A leucine on a helix of Rof, a transcriptional antiterminator from Pseudomonadota, lay at the centre of the site addressed by this nanobody. A phenylalanine, glutamates and arginines surrounded it, and a strand ran nearby. All structures and binding effects described here were computed, and none was measured.

Target sequence: MIAGGAYQPIACAQHERLEFAVLRRIPLWLHYLAEDGQEHEASVMPLDVQTRQSGEWLVMRYADGSTGELRLDHLQYFEERPSAGGSDKI

Starting nanobody: QVQLVESGGGLVQAGGSLRLSCAASGRTETESPNGWFRQAPGKERESVAAILRSKHYTHYADSVKGRFTISRDNSKNTVYLQMNSLKPEDTAVYYCAAYFKNKKNRGRYRQYWGQGTQVTVSS

Predicted complex (target, then binder):
């Protein structure tokens, strides 16, 4: 229940998965709810996970090289997708 | 303020061993997710090993698996990287990275980095 942007913390285990992905340099496949109410999917490189006054955030790099930030309670699903130049998924 | 300090680097002949240490100073909060990274001249920084806070999960890059071991001593708030069977290709600056929970309520939580320690493996 997110009305007006109030942050709802995610489970500690999921937060730790994101931290571990950052420390391993493992790409993530994300499903998230944007502010326009639409679901989006993206492949990203997680750069950092941070606590700020407005909640907890994933700092990430998109495939096109641009960077972005996602508040963790807007993240609906993610999975670790290691990639090494087009070989099998890991 | 939290600082990470790497130590244990140096010059060693191929086939030798070194143990790197990453000690957190300033605060003694422990059991943080930690990782070791390295960067050789002209190359991008790469992950070498990582260890989870609450589980016995470790991860190693394929290039070091079987030769390097990451471990933690919670009583000293220190993470180690034992490097055995060193090769010239392991020459790099090694960096420690970690997440810390602040003992104060609602402190900032983010990734911290050390300044790095040089490892040089001669043939």
């Amino acid at each position: 229940m997110i009305a007006g942007g109030a942050y709802q913390p995610i489970a500690c285990a999921q937060h730790e998965r994101l931290e571990f992905a950052v420390l391993r340099r493992i790409p993530l496949w994300l499903h998230y709810l944007a502010e326009d109410g639409q679901e989006h999917e993206a492949s990203v490189m997680p750069l950092d996970v941070q606590t700020r006054q407005s909640g907890e955030w994933l700092v990430m790099r998109y495939a096109d090289g641009s960077t972005g930030e996602l508040r963790l309670d807007h993240l609906q699903y993610f999975e670790e997708r290691p990639s090494a130049g087009g070989s099998d998924k890991i | 303020q939290v600082q990470l300090v790497e130590s244990g680097g140096g010059l060693v002949q191929a086939g030798g061993s070194l143990r790197l240490s990453c000690a957190a100073s300033g605060r003694t909060e422990t059991e943080s997710p930690n990782g070791w990274f390295r960067q050789a001249p002209g190359k991008e920084r790469e992950s070498v090993a990582a260890i989870l806070r609450s589980k016995h999960y470790t991860h190693y890059a394929d290039s070091v698996k079987g030769r390097f071991t990451i471990s933690r001593d919670n009583s000293k708030n220190t993470v180690y990287l034992q490097m055995n069977s060193l090769k010239p290709e392991d020459t790099a600056v090694y960096y420690c990275a970690a997440y810390f929970k602040n003992k104060k309520n609602r402190g900032r939580y983010r990734q911290y980095w050390g300044q790095g320690t040089q490892v040089t493996v001669s043939s």

Numbering runs sequentially along each chain, without an antibody scheme. At the start, the binder's framework residues F37 and S47 met the target's L23 to R25, and CDR2 covered its E16 and F20. From CDR3, Y99 reached between the target's helix and strand, while Y109 bonded to its E19 and T51. Each candidate was built on, and compared with, the best design so far, called the incumbent.

## Candidate 1: P33->T

Checked in silico, P33->T looked like a large upgrade. The CDR1 proline had only grazed the target's E16, E19 and L23. Threonine hydrogen-bonded to E19 and packed against E19, F20 and L23. Its hydroxyl and methyl probably suited this mix of acidic and greasy neighbours, and removing proline may also have relaxed the loop. Elsewhere, the binder's R53, Y57 and R108 gained packing on the target's E16, F20 and T51, respectively. This candidate became the incumbent.

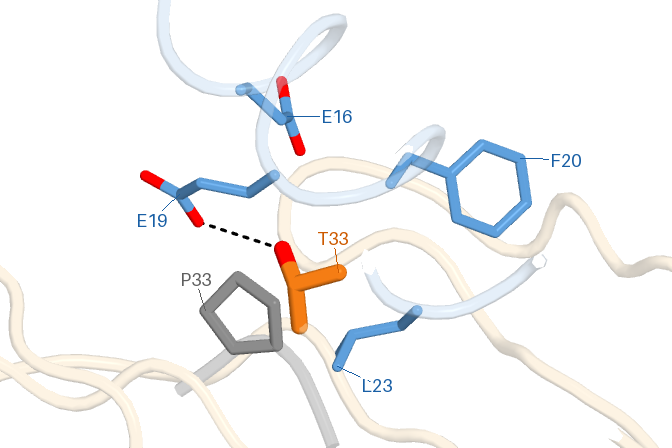
P33->T near the target's E16, E19, F20 and L23, with the old side chain gray, the new one orange and target residues blue. The close-ups each come from a single predicted structure, whose polar contacts are dashed; the description keeps to bonds found in a majority of the models.

## Candidate 2: R108->Y

With R108->Y engineered in, the target was predicted to find the binder an essentially unchanged partner. Arginine and tyrosine each packed on the target's T51, suggesting that this CDR3 position did not need a positive charge. The incumbent stayed.

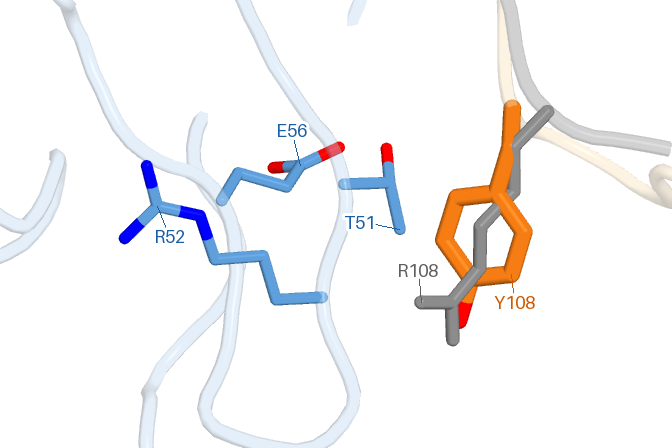
R108->Y beside the target's T51, R52 and E56.

## Candidate 3: A50->G/S54->R/Y109->W

For the A50->G/S54->R/Y109->W variant, predicted affinity declined sharply, and no reliable binding geometry emerged. In CDR2, A50 had packed on the target's F20 and L23, and S54 had hydrogen-bonded to its E16. Y109, in CDR3, had by now only brushed the target's H15, E19 and T51. Glycine removed a packing methyl, while arginine and tryptophan added bulk, but their effects could not be separated. The candidate was dropped.

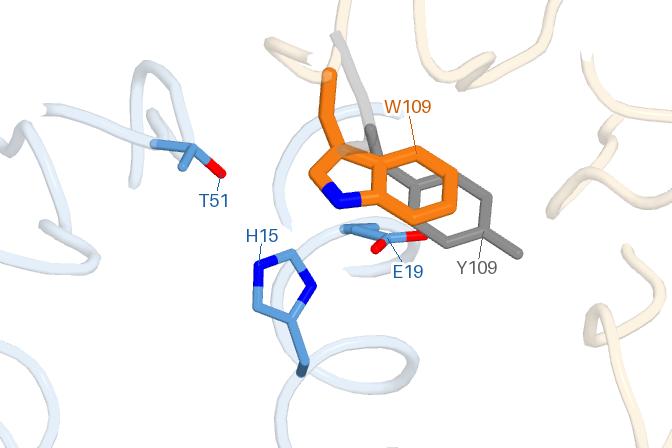
Y109->W near the target's H15, E19 and T51.

## Candidate 4: T33->A/R53->V/Y99->I

The model said T33->A/R53->V/Y99->I greatly weakened the interface, leaving no dependable docked structure. All three original residues had touched the target's E19: T33 by a hydrogen bond, R53 by a salt bridge and Y99 by packing. Y99 had also bonded to the target's D48 and V49. Stripping so many polar groups at once plausibly cost too much, though no single mutation could be blamed. The incumbent held.

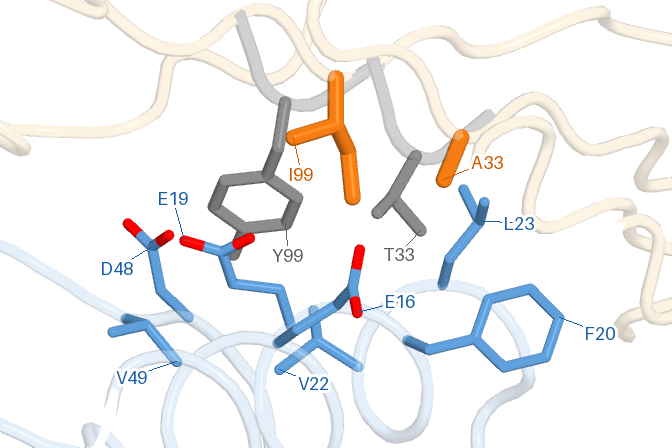
Y99->I and T33->A with the target's E16, E19, F20, V22, L23, D48 and V49.

## Candidate 5: Y99->N

Y99->N came out of the calculation as a large downgrade, with no convincing placement on the target. The tyrosine had packed on the target's E19, V22 and L23 while hydrogen-bonding to D48 and the backbone of V49. Asparagine can form hydrogen bonds too, but it was probably too short and polar to cover this largely hydrophobic patch. Tyrosine was kept.

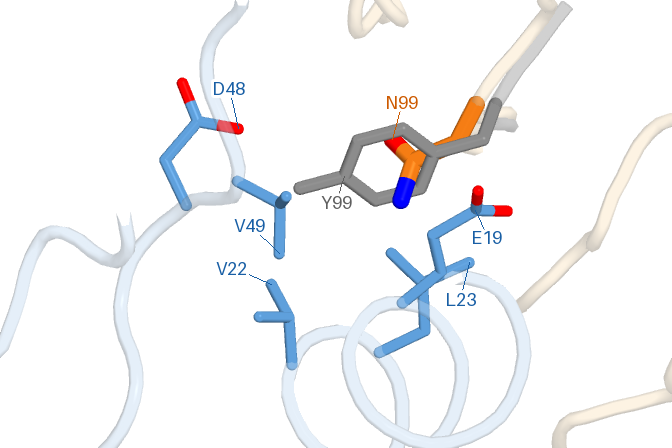
Y99->N laid onto the earlier design's pose, among the target's E19, V22, L23, D48 and V49.

## Candidate 6: Y109->V

A binder carrying Y109->V was expected to hold the target about as tightly as before. Valine replaced the tyrosine's glancing contacts with packing on the target's H15 and a backbone hydrogen bond to T51. Meanwhile, the binder's R53 and S54 lost backbone hydrogen bonds to the target's E16, perhaps offsetting the gain. The large ring appeared dispensable, but the incumbent remained.

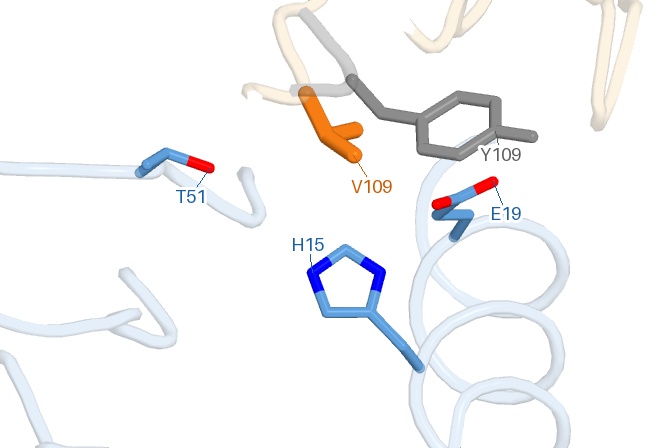
Y109->V near the target's H15, E19 and T51.

## Candidate 7: R108->T/Y109->T/Q111->L

For R108->T/Y109->T/Q111->L, all in CDR3, computed affinity improved. T109 paired backbone to backbone with the target's T51 and hydrogen-bonded to it through a side chain as well. T108 only skimmed the target's T51 and R52. L111 made a backbone hydrogen bond to the target's D48, giving up the glutamine's other contacts with L47 and D48.

The binder's R53 traded its backbone bond to the target's E16 for a salt bridge, while T33 lost its bond to E19 and its packing on F20. Threonine favours extended backbones, so better pairing with the target's strand was a plausible explanation, although the credit belonged to the set. All three mutations entered the new incumbent.

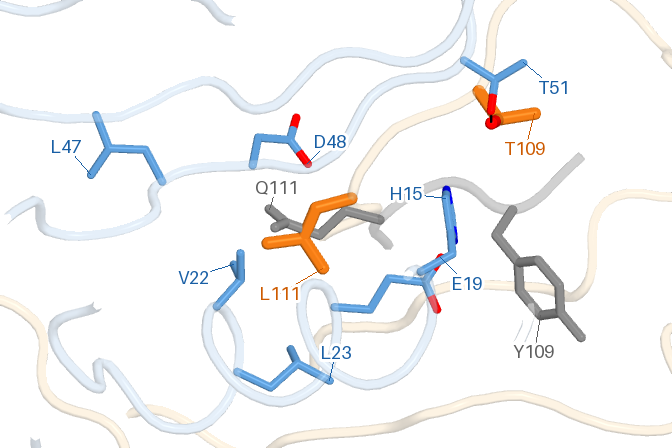
Q111->L and Y109->T with target residues including L47, D48 and T51.

## Candidate 8: S32->K

According to the model, S32->K left the interface about as strong as before. The CDR1 serine had made no lasting contact. Lysine formed a salt bridge with the target's E19, but the binder's R53 lost its own bridge to that glutamate. One cation seemed simply to replace another, and the mutation was not kept.

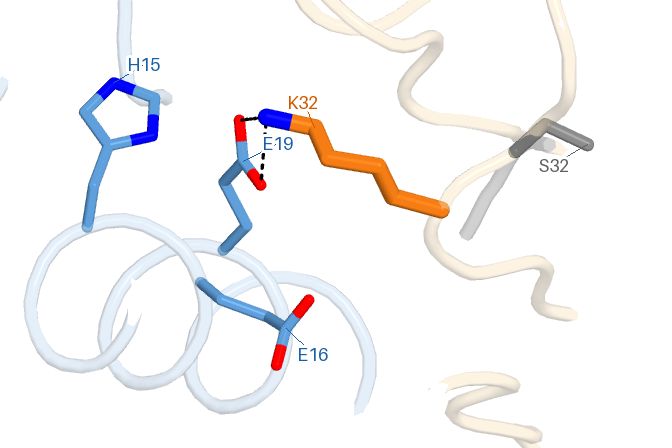
S32->K near the target's H15, E16 and E19.

## Candidate 9: Y57->T

Tested computationally, Y57->T looked like a wash. The smaller threonine still packed on the target's F20, so this CDR2 contact apparently did not require an aromatic ring. The incumbent kept its tyrosine.

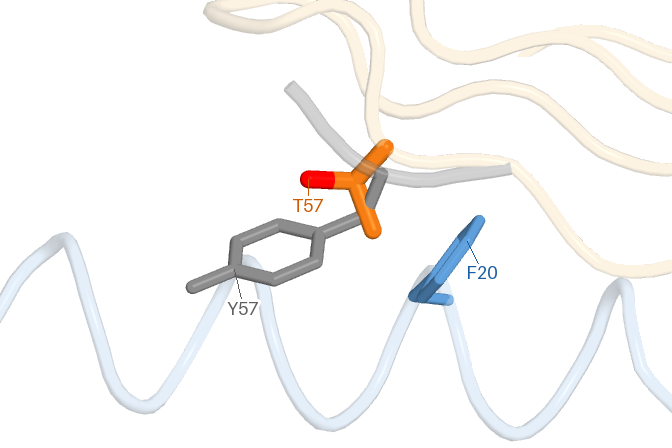
Y57->T beside the target's F20.

## Candidate 10: L52->F/Y99->F/L111->T

With L52->F/Y99->F/L111->T built in, the binder was predicted to be a far looser partner, and its position became uncertain. L52 had packed on the target's F20, and L111 had bonded to D48 through the backbone. Phenylalanine at 99 kept the ring but lacked the hydroxyl for bonding to the target's D48 and V49. That loss may have contributed, but it was not isolated from the other mutations. None was retained.

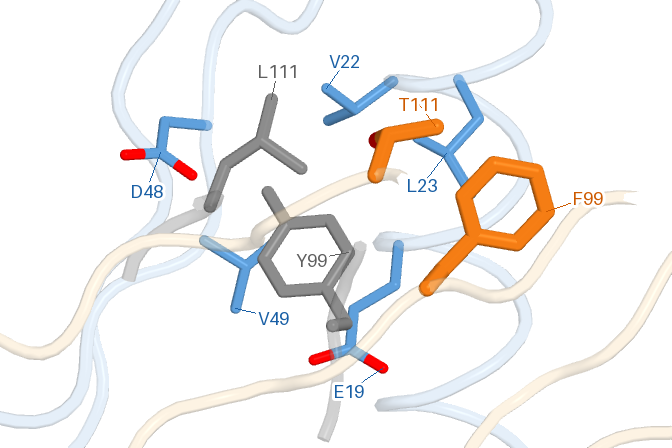
Y99->F and L111->T with the target's E19, V22, L23, D48 and V49.

## Candidate 11: H59->E

For the H59->E variant, modelled affinity held steady. The CDR2 histidine had packed on the target's R24; glutamate kept that contact, added a salt bridge to it and reached F20. The binder's S47 and A50 also gained contacts with R24, and S54 bonded to the target's E16. However, A50 lost the target's L23, and T109 lost its side-chain bond with T51. These losses, or the cost of desolvating charges, may have cancelled the benefit. The incumbent stood.

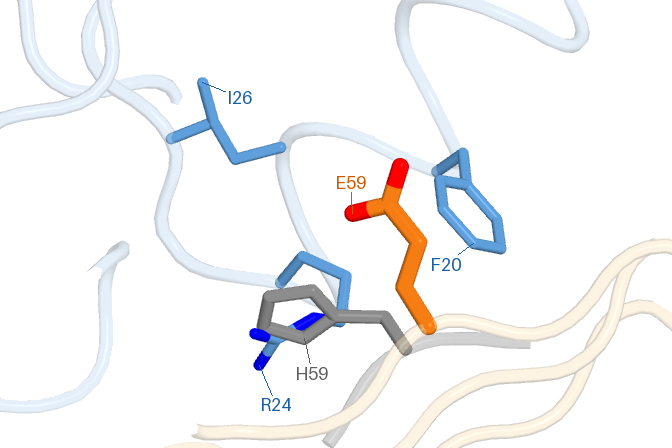
H59->E near the target's F20, R24 and I26.

## Candidate 12: T30->S/Y57->T/Y99->I

The calculation indicated that T30->S/Y57->T/Y99->I preserved the interface's strength. Position 30 in CDR1 had no stable contact either way, and T57 still met the target's F20. Isoleucine at 99 packed on the target's E19, V22 and L23 but gave up D48 and V49. The binder's T33 regained the target's E19 and F20, while R53 lost its bridge to E16.

The tyrosine's hydrogen bonds were therefore dispensable in this setting, perhaps because hydrophobic cover remained and T33 compensated. The incumbent was unchanged.

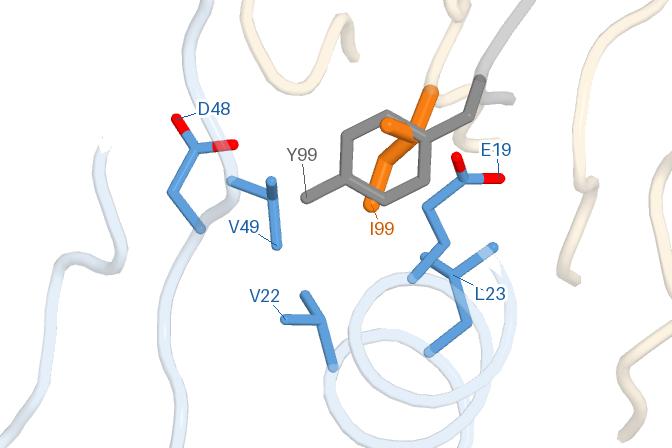
Y99->I among the target's E19, V22, L23, D48 and V49.

## Candidate 13: S32->K/Y57->T/N102->D

In silico, S32->K/Y57->T/N102->D amounted to a draw. K32 again bridged to the target's E19, T57 kept F20, and CDR3 position 102 lost a faint touch on T51. The binder's S54 gained a hydrogen bond to the target's E16, but R53 lost its bridges to E16 and E19. Added lysine again seemed to redistribute the charge pairing, and nothing was carried forward.

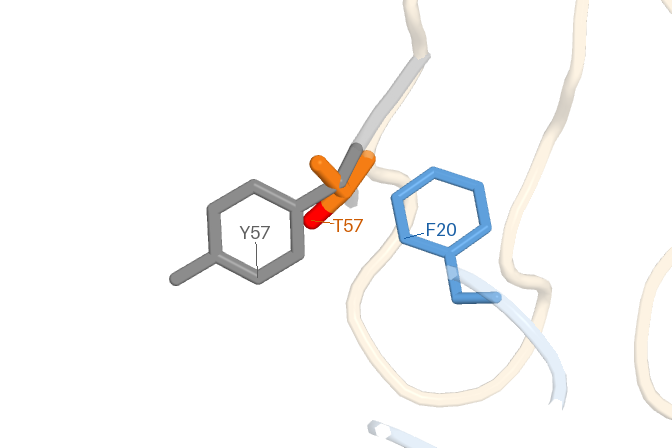
Y57->T against the target's F20.

## Candidate 14: T33->P/Y99->I/T109->V

Given T33->P/Y99->I/T109->V, the binder was expected to grip the target much more loosely. Where T33 had packed on the target's L23, proline merely brushed E19 and L23. I99 kept the tyrosine's packing partners without its hydrogen bonds. V109 preserved backbone pairing with the target's T51, and the binder's H59 gained packing on F20.

The restored proline was the leading suspect, given the first candidate. Notably, I99 had been tolerated alongside T33 but not in the candidates with alanine or proline there, although other mutations clouded that comparison. The incumbent stayed.

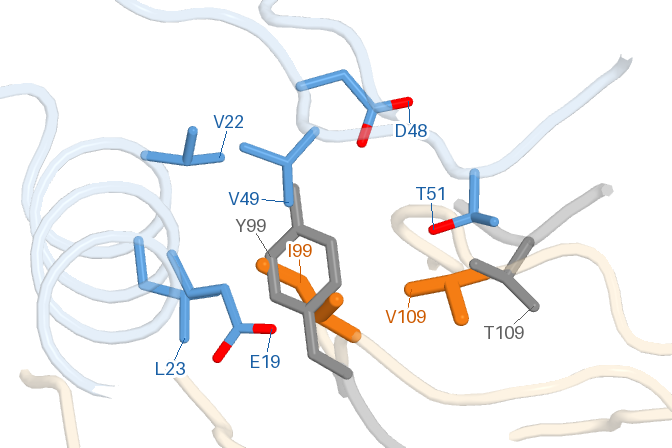
Y99->I and T109->V with the target's E19, V22, L23, D48, V49 and T51.

## Candidate 15: T109->V

For T109->V alone, predicted affinity was about the same. Valine, similar in shape to threonine, kept the backbone pairing with the target's T51 and replaced the side-chain hydrogen bond with packing. The hydroxyl thus seemed optional, and this mutation was unlikely to explain the previous decline by itself. T109 remained.

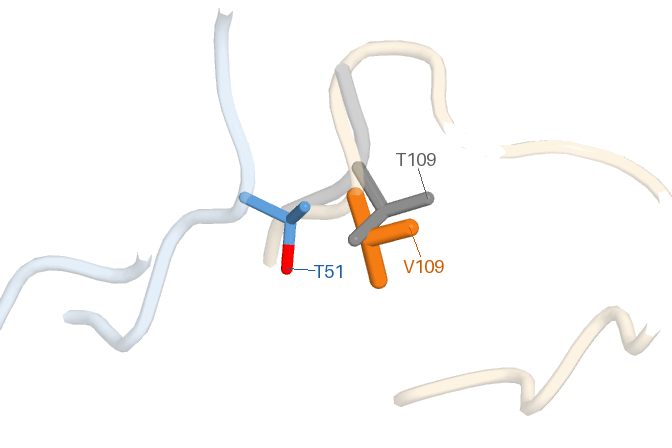
T109->V beside the target's T51.

## Candidate 16: L52->F/R53->H/Y57->M

The model said L52->F/R53->H/Y57->M left binding largely intact. F52 packed on the target's E16 as well as F20. H53 hydrogen-bonded to the target's E16 in place of the arginine's salt bridges, and M57 only grazed F20. The binder's T33 gained packing on F20, while T109 lost its side-chain bond with the target's T51. Added packing may have balanced the lost charge pairs, and the incumbent was retained.

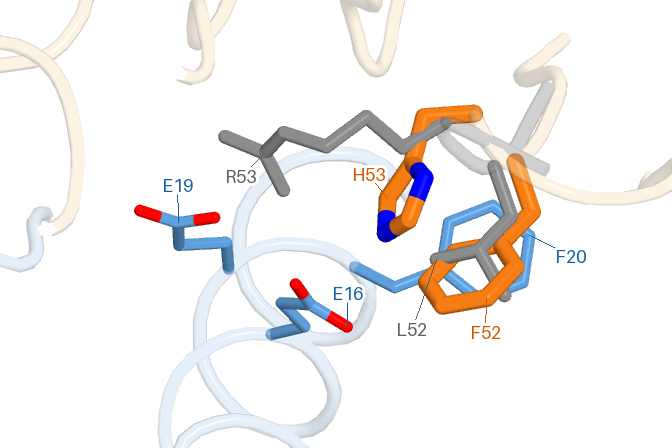
R53->H and L52->F near the target's E16, E19 and F20.

## Candidate 17: G35->I/L52->F/A97->D

Evaluated by computer, G35->I/L52->F/A97->D looked like a severe downgrade, without a trustworthy bound arrangement. G35 in CDR1 and A97 in CDR3 had each lightly touched the target's L23, and L52 had packed on F20. Because F52 had just been tolerated, crowding by isoleucine or a charge beside the target's leucine seemed likelier causes. Disturbed nanobody folding was also possible. The candidate was discarded.

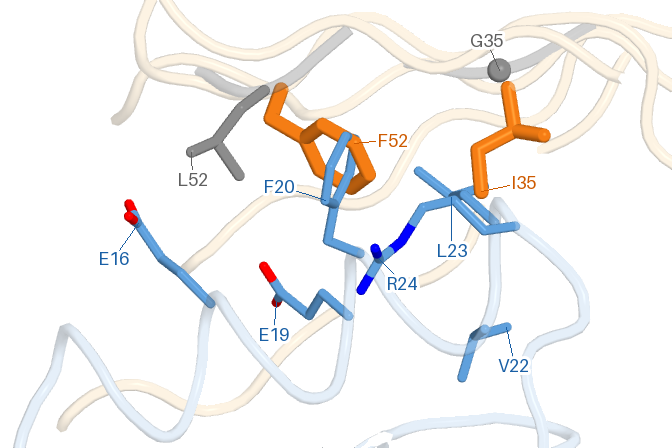
L52->F and G35->I laid onto the earlier design's pose, near the target's E16, E19, F20, V22, L23 and R24.

## What the predictions favored

The best design was candidate 7, carrying P33->T/R108->T/Y109->T/Q111->L. It had a confidently modelled interface and was predicted to bind far better than the start.

Final nanobody: QVQLVESGGGLVQAGGSLRLSCAASGRTETESTNGWFRQAPGKERESVAAILRSKHYTHYADSVKGRFTISRDNSKNTVYLQMNSLKPEDTAVYYCAAYFKNKKNRGTTRLYWGQGTQVTVSS

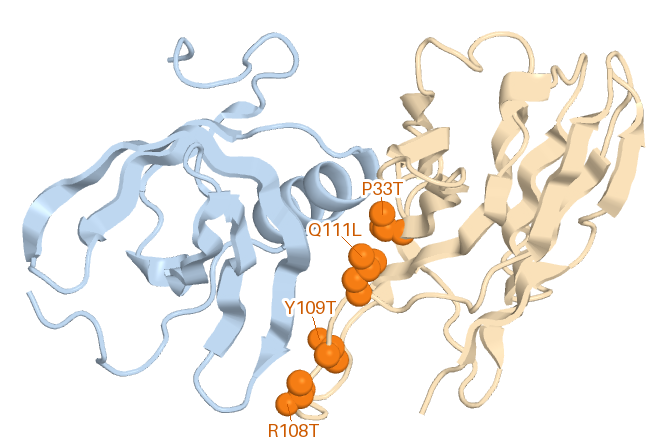
The final complex, with the target pale blue, the binder pale orange and side chains that differ from the start as orange spheres.

The predictions favored close cover of the target's F20, V22 and L23. Threonine at binder position 33 gave the clearest gain over the start, with F37, A50 and L52 completing the packing. Position 99 appeared to need a substantial hydrophobic side chain: tyrosine also bonded to the target's D48 and V49, whereas isoleucine sufficed in only one combination.

Along the target's strand, the favored design used backbone bonds from binder positions 109 and 111 to T51 and D48, with threonine or valine serving equally at 109. R53 paired with the target's E16 and E19, but extra salt bridges from binder positions 32 or 59 brought no predicted gain, and positions 57 and 108 tolerated substitution. The predictions argued against proline at 33 and asparagine at 99 and, less certainly, against bulk or charge at 35 and 97, beside the target's central leucine.